Varying a nanobody against a DUF3253 domain-containing protein

The target was a DUF3253 domain-containing protein from Sphingomonadales: MTEQADGSCDATEAIMTLLAARAADATICPSEVARALAADWRAAMPRVHAAVDRLVDGKHVRLSWKGSLMAARDGPYRIGRSTKPDTPPT

The starting nanobody, numbered sequentially along its chain, was: ELQLVESGGGLVQAGGSLTVSCAASGRTISDYSMGWSRQAPGKERELVAGILRRGFIVYADTVKGRFTISRDNAKNTLYLQMNSLKPEDTAMYYCAAFRVTPYGYEVDYWGQGTQVTVSG

This is the structural model for those sequences.
């Protein structure tokens, strides 16, 4: 059994909180997330990218660039809400 | 159990300023991600400002630069300073303690709300 605590947990919270504070169709950039996580935001960028990749894989967010949706992170991107969020298991 | 009581709402003219407060009891607010949400008649409740457990602060784009969230852990109190108020800021303002998961933003505790009305 491995308990892994990495920076992606904090990055997930920052991503989802920023999206919650925006209109449903708005997007945020990954540097906004990194700046919320650390004063040295460049050092936080890998954690942001890892959290984004997991959120995309789980269909919790969608990526775009210049208005065109992206299936996976490849180059510059913005983060938006999914239009069909999954219902949490309860 | 965390209890949240808002105060400081009222009537203010456009361009004016107002501070709303949220007194917390039962638990220490520094253990929670805290925020202010607002609901205008006929609209969905929206997160306006949040201060996460680790101290990260976020704002809705519609209020960024005009509103400031803060907390005073010694008084167990959350604040929202609202400047340059506009009629579209008219809403019931709710204090909240929340959690964030991949499924979204979930509020564990709400206050009863305080009305802010901006005329002009």

Every structure and every effect on binding described here was computed, and none was measured.

The first candidate combined Y59L and P102D. The binder's Y59, in CDR2, grazed target A21 and R22, while P102, in CDR3, rested against target T12, L55 and H60. Predicted binding improved, and this became the baseline. D102 kept a backbone hydrogen bond to H60 and added a salt bridge with target R54, though the binder's Y103 lost touch with target T87 and P89. With L59 still peripheral, the salt bridge is the likelier cause, but the two substitutions were not separated.

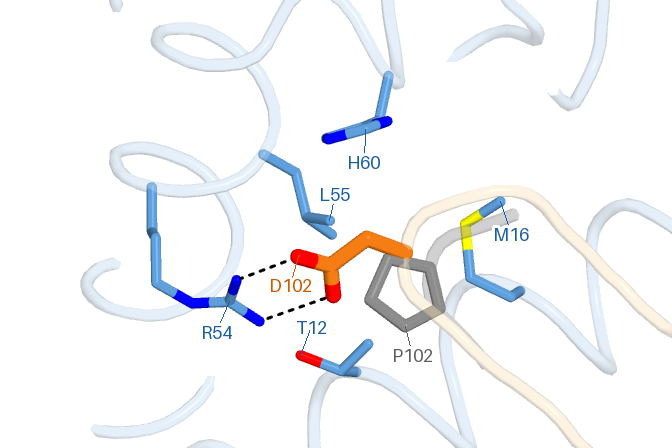
P102D, with the old side chain gray, the new one orange, and target residues including R54, L55 and H60 blue. Throughout, dashed lines are the polar contacts of just the one model drawn; only those that persist from model to model count as bonds in the text.

Next came F56L with the reversion L59Y, both in CDR2. F56 lay against target D10, A36 and L37, and L59 was at the fringe of the site. Predicted affinity stayed about level, so the baseline was kept. L56 touched target A14, A36 and L37, Y59 made little contact, and the binder's K64 lost a salt bridge with target E32.

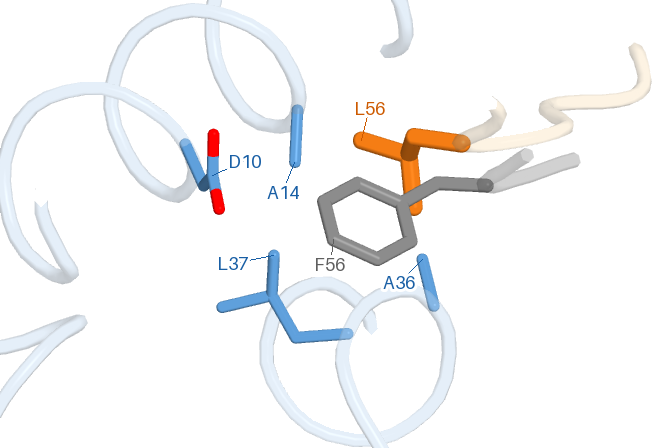
F56L beside target D10, A14, A36 and L37.

F56I alone put a different aliphatic residue in place of the ring that covered target D10, A36 and L37. This candidate was predicted to bind better and was carried forward. Isoleucine touched the same residues, so the contacts do not explain the gain. Its compact, beta-branched shape may fit the small hydrophobic patch more comfortably.

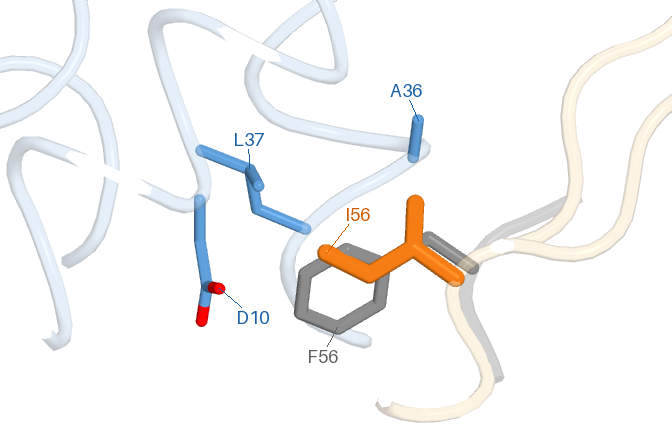
F56I beside target D10, A36 and L37.

The binder's R54, in CDR2, formed salt bridges with target D6 and D10 before the substitution R54H. Predicted binding was essentially unchanged, and arginine stayed. Histidine still leaned on D10 but made neither salt bridge, suggesting that those charge pairs added little, as often happens where water competes for them.

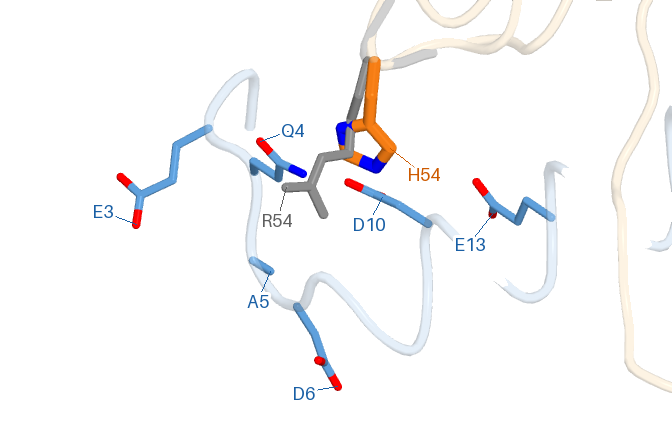
The binder's R54H near target D6, D10 and E13.

I57K placed a positive charge in CDR2, where isoleucine only brushed target A36. The modelled interaction was about as strong as before, and the baseline stood. Lysine was just as remote from the target, which probably explains why such different chemistry was tolerated.

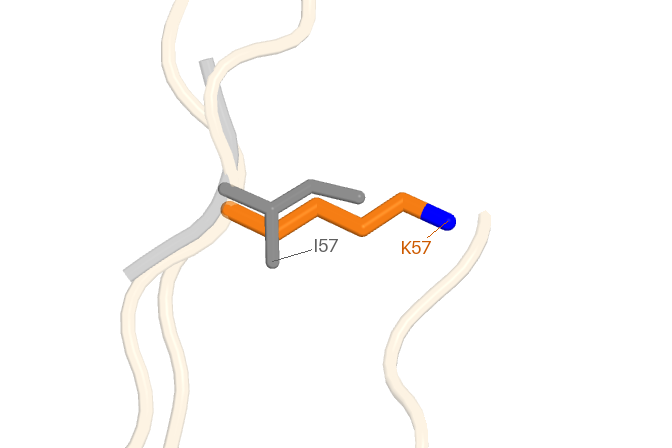
I57K, with no target residue near enough to be drawn.

V58W enlarged a CDR2 valine that sat against T17 and L18 on a target helix. Predicted affinity fell sharply, and the candidate was dropped. No reliable bound arrangement emerged, so there were no new contacts to inspect. A reasonable inference is that tryptophan was too bulky for the space valine filled.

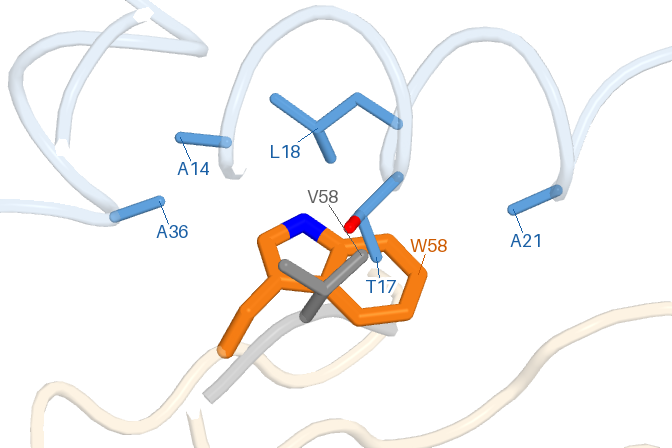
V58W among target A14, T17, L18, A21 and A36.

Another candidate paired L52T with I56L in CDR2. L52 lay across target E13 and T17, and I56 met D10, A36 and L37. The pair was predicted to bind worse and was set aside. The shorter, more polar T52 hardly reached E13, while L56 exchanged D10 for target A14. Lost packing at position 52 may have mattered, but either substitution could have contributed.

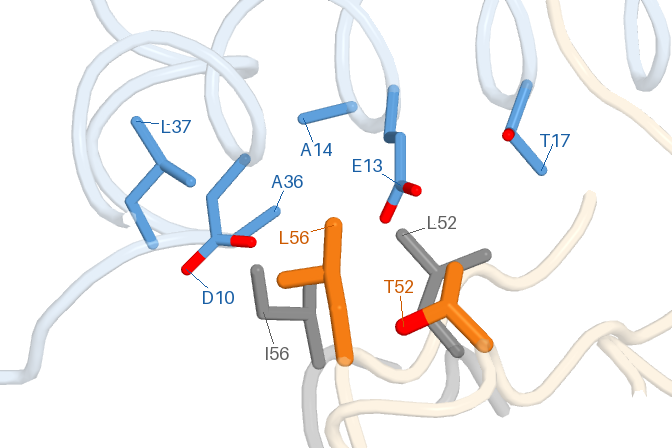
L52T and I56L with target E13, A14, T17, A36 and L37.

I56M and L59E were tried together, changing the isoleucine on target D10, A36 and L37 and a leucine that skimmed L18 and R22. The modelled interaction got weaker, so neither was kept. M56 contacted target A14, A36 and L37, and E59 stayed marginal. Methionine's flexibility or the added negative charge could have been responsible.

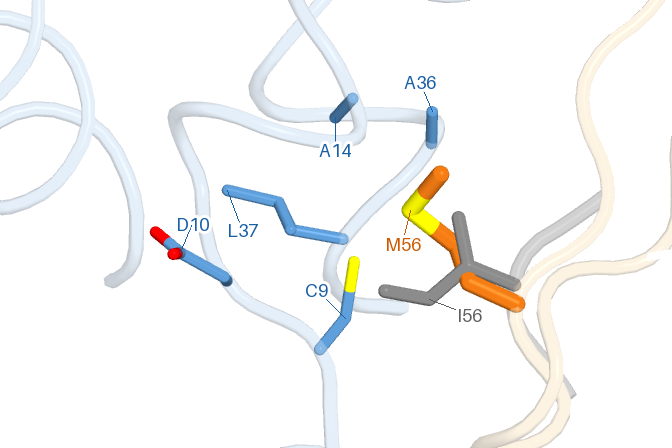
I56M near target D10, A14, A36 and L37.

R53L and R54W turned adjacent CDR2 arginines into hydrophobic residues. In the baseline, R53 had no consistent partner, while R54 paired with target D6 and D10. Predicted binding was greatly reduced, and the candidate was discarded, with no dependable placement on the target. Since histidine had been tolerated at position 54, lost salt bridges alone seem an unlikely cause. Tryptophan's bulk or the loss of R53 may have mattered more.

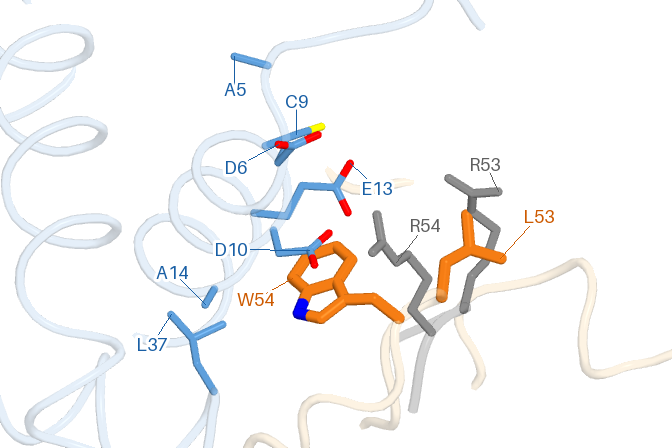
The binder's R53L and R54W near target D6, D10 and E13.

I56L was then tested by itself, at the position facing target D10, A36 and L37. Predicted affinity fell, and isoleucine remained. Leucine again touched target A14 in place of D10. The two side chains are isomers, so branching probably mattered more than size. This substitution could also account for the earlier decline alongside L52T.

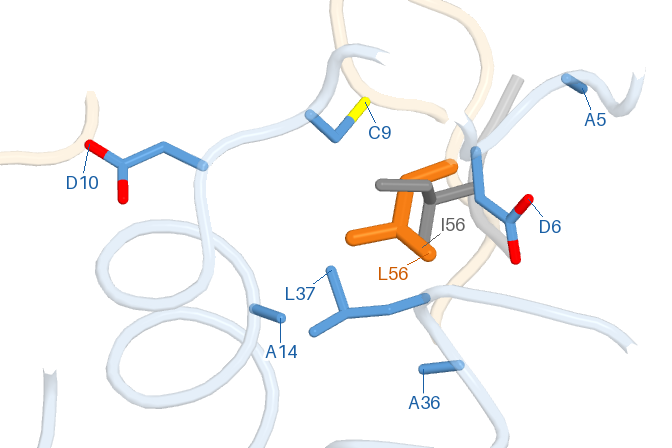
I56L beside target D10, A14, A36 and L37.

V58G with D102S altered two loops at once. V58 rested on target T17 and L18, and D102 engaged target R54, L55 and H60. The modelled interaction became far weaker, and the baseline was retained. The complex was too uncertain for contacts to be read. Removing both hydrophobic packing and a charge pair plausibly did the damage, in unknown proportions.

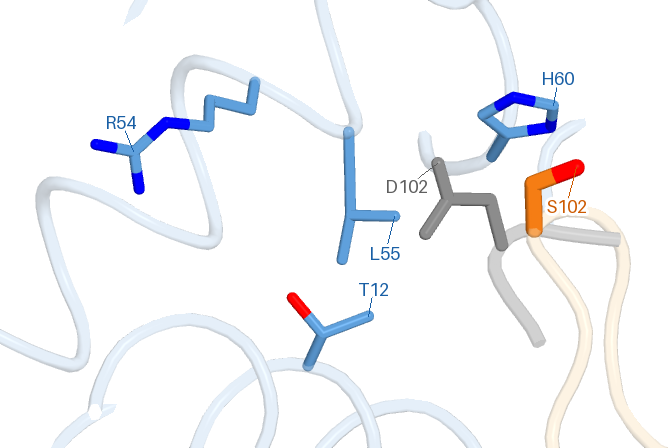
D102S near target T12, R54, L55 and H60.

In CDR3, Y103R replaced a tyrosine that lay against target H60, D86, T87 and P88. Predicted binding hardly moved, and tyrosine was kept. Arginine made only glancing contact with target M16 and H60, and the binder's D102 lost its salt bridge with target R54. Apparently neither the ring nor that bridge was indispensable, though the contacts do not show what compensated.

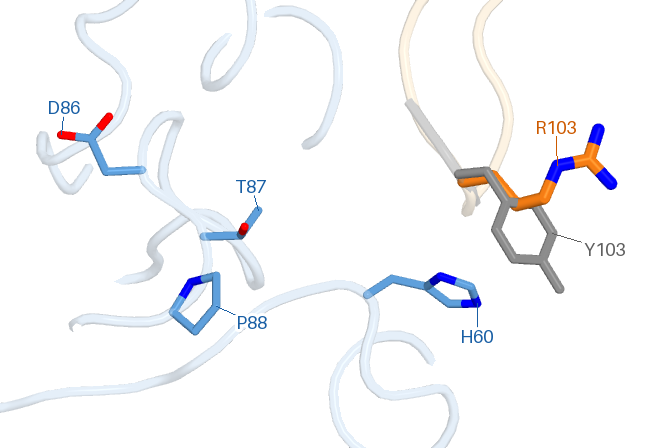
Y103R with target H60, D86, T87 and P88.

D102G removed the side chain that paired with target R54 and touched L55 and H60. This candidate was predicted to bind worse and was not adopted. Only the backbone hydrogen bond to H60 survived. The missing side-chain contacts are a likely reason, and glycine may also have loosened the loop.

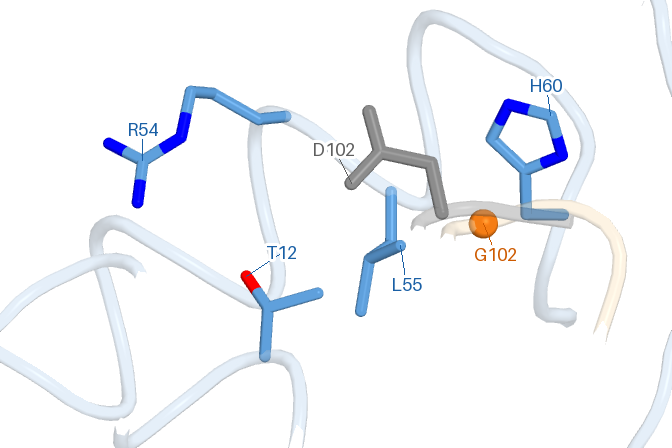
D102G near target T12, R54, L55 and H60.

I56S and D102N followed, changing the isoleucine on target D10, A36 and L37 and the aspartate paired with target R54. Predicted binding was reduced, leaving the baseline in place. S56 hydrogen-bonded to the backbone of A36 but gave up the packing, while the binder's L52 gained contact with target A14. N102 kept the contacts with target L55 and H60 without the salt bridge. The new interactions seemingly did not repay the combined losses.

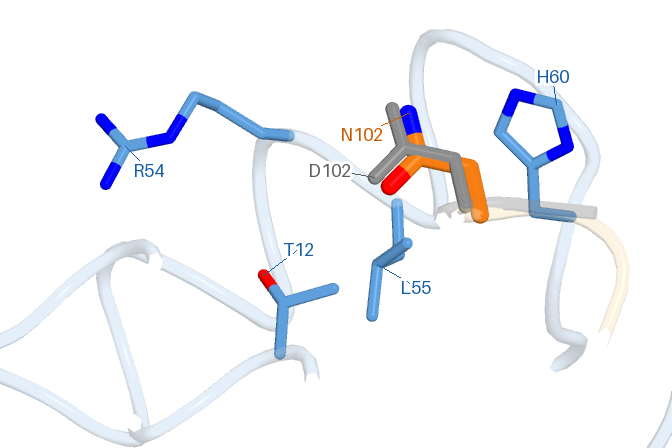
D102N near target T12, R54, L55 and H60.

Y105L swapped a CDR3 tyrosine resting on target A20 for a smaller aliphatic residue. Predicted affinity rose, making this the new baseline. L105 reached both A20 and target T17, although the binder's F98 lost its own contact with T17. Leucine may nestle against these neighboring helical turns more easily than a long, flat side chain.

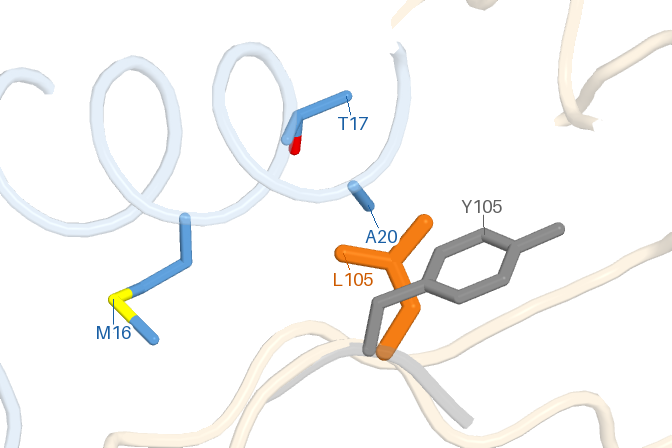
Y105L beside target M16, T17 and A20.

The next candidate carried R54E and V100P. The binder's R54 had a salt bridge with target D10, and V100, in CDR3, touched target E13 and M16. The modelled interaction got stronger, and both substitutions joined the baseline. The contacts offer little explanation: E54 sat near the like charge of E13, and P100 touched only E13, though the binder's F98 regained target T17. Proline might have stiffened CDR3 in a useful shape, but neither substitution was tested alone.

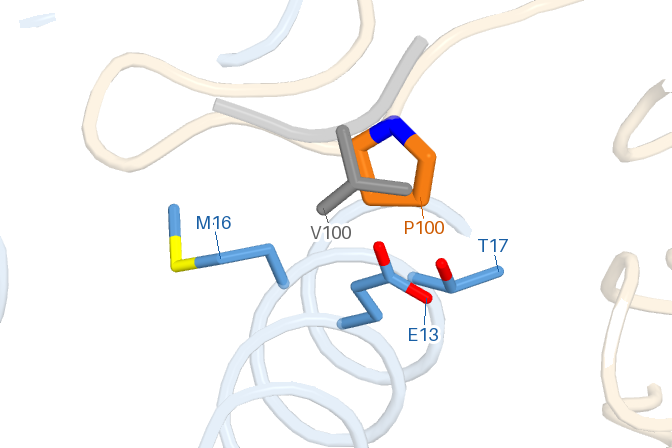
V100P beside target E13, M16 and T17.

On this background, L105Y restored tyrosine where leucine touched target T17 and A20. Predicted affinity dropped steeply, so leucine stayed. Y105 reached only A20, the binder's L47 lost that same residue, and its E54 came up against the negative charge of target D10. The larger ring may have nudged the nanobody out of position along the helix.

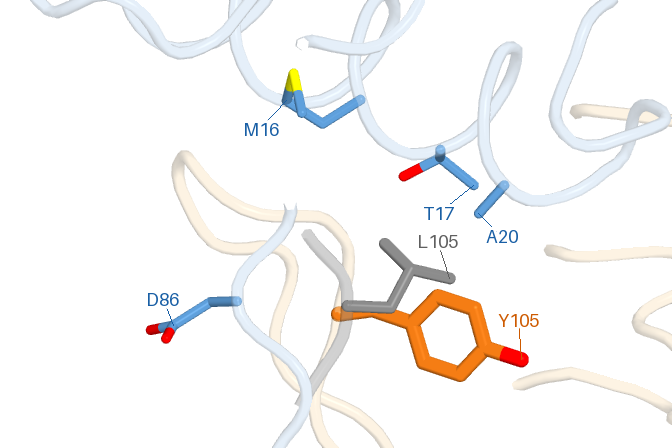
L105Y with target M16, T17, A20 and D86.

The best design overall carried R54E, F56I, Y59L, V100P, P102D and Y105L. It was predicted to bind far better than the start, with moderate confidence in the modelled interface. Its sequence was: ELQLVESGGGLVQAGGSLTVSCAASGRTISDYSMGWSRQAPGKERELVAGILREGIIVLADTVKGRFTISRDNAKNTLYLQMNSLKPEDTAMYYCAAFRPTDYGLEVDYWGQGTQVTVSG

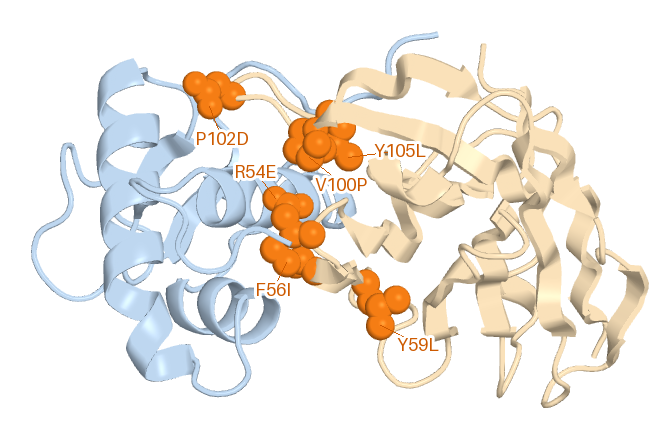
The whole final complex, with the target pale blue, the binder pale orange and the side chains that differ from the start as orange spheres.

Against this target, the predictions favor hydrophobic side chains of well-matched size along the helical stretch from E13 to A21. The binder's L47, L52, V58, A60, F98, P100 and L105 covered that surface, with the clearest support for valine at 58 and leucine at 105. On the nearby target patch of A36 and L37, isoleucine at binder position 56 was preferred to both phenylalanine and leucine.

Around this core, the predictions favor aspartate at binder position 102, where it can pair with target R54 and touch L55 and H60. The framework's D61 formed another salt bridge, with target R22, but was never varied. Binder positions 54, 57 and 103 each tolerated a change, and E54 and P100 are supported only as a pair. The things to avoid are large aromatics at 58 or 105, glycine at 102, and hydrophobic replacement of both 53 and 54. Trimming 52, 56 or 58 to small or polar residues also looks unpromising, though each was tried only alongside another substitution.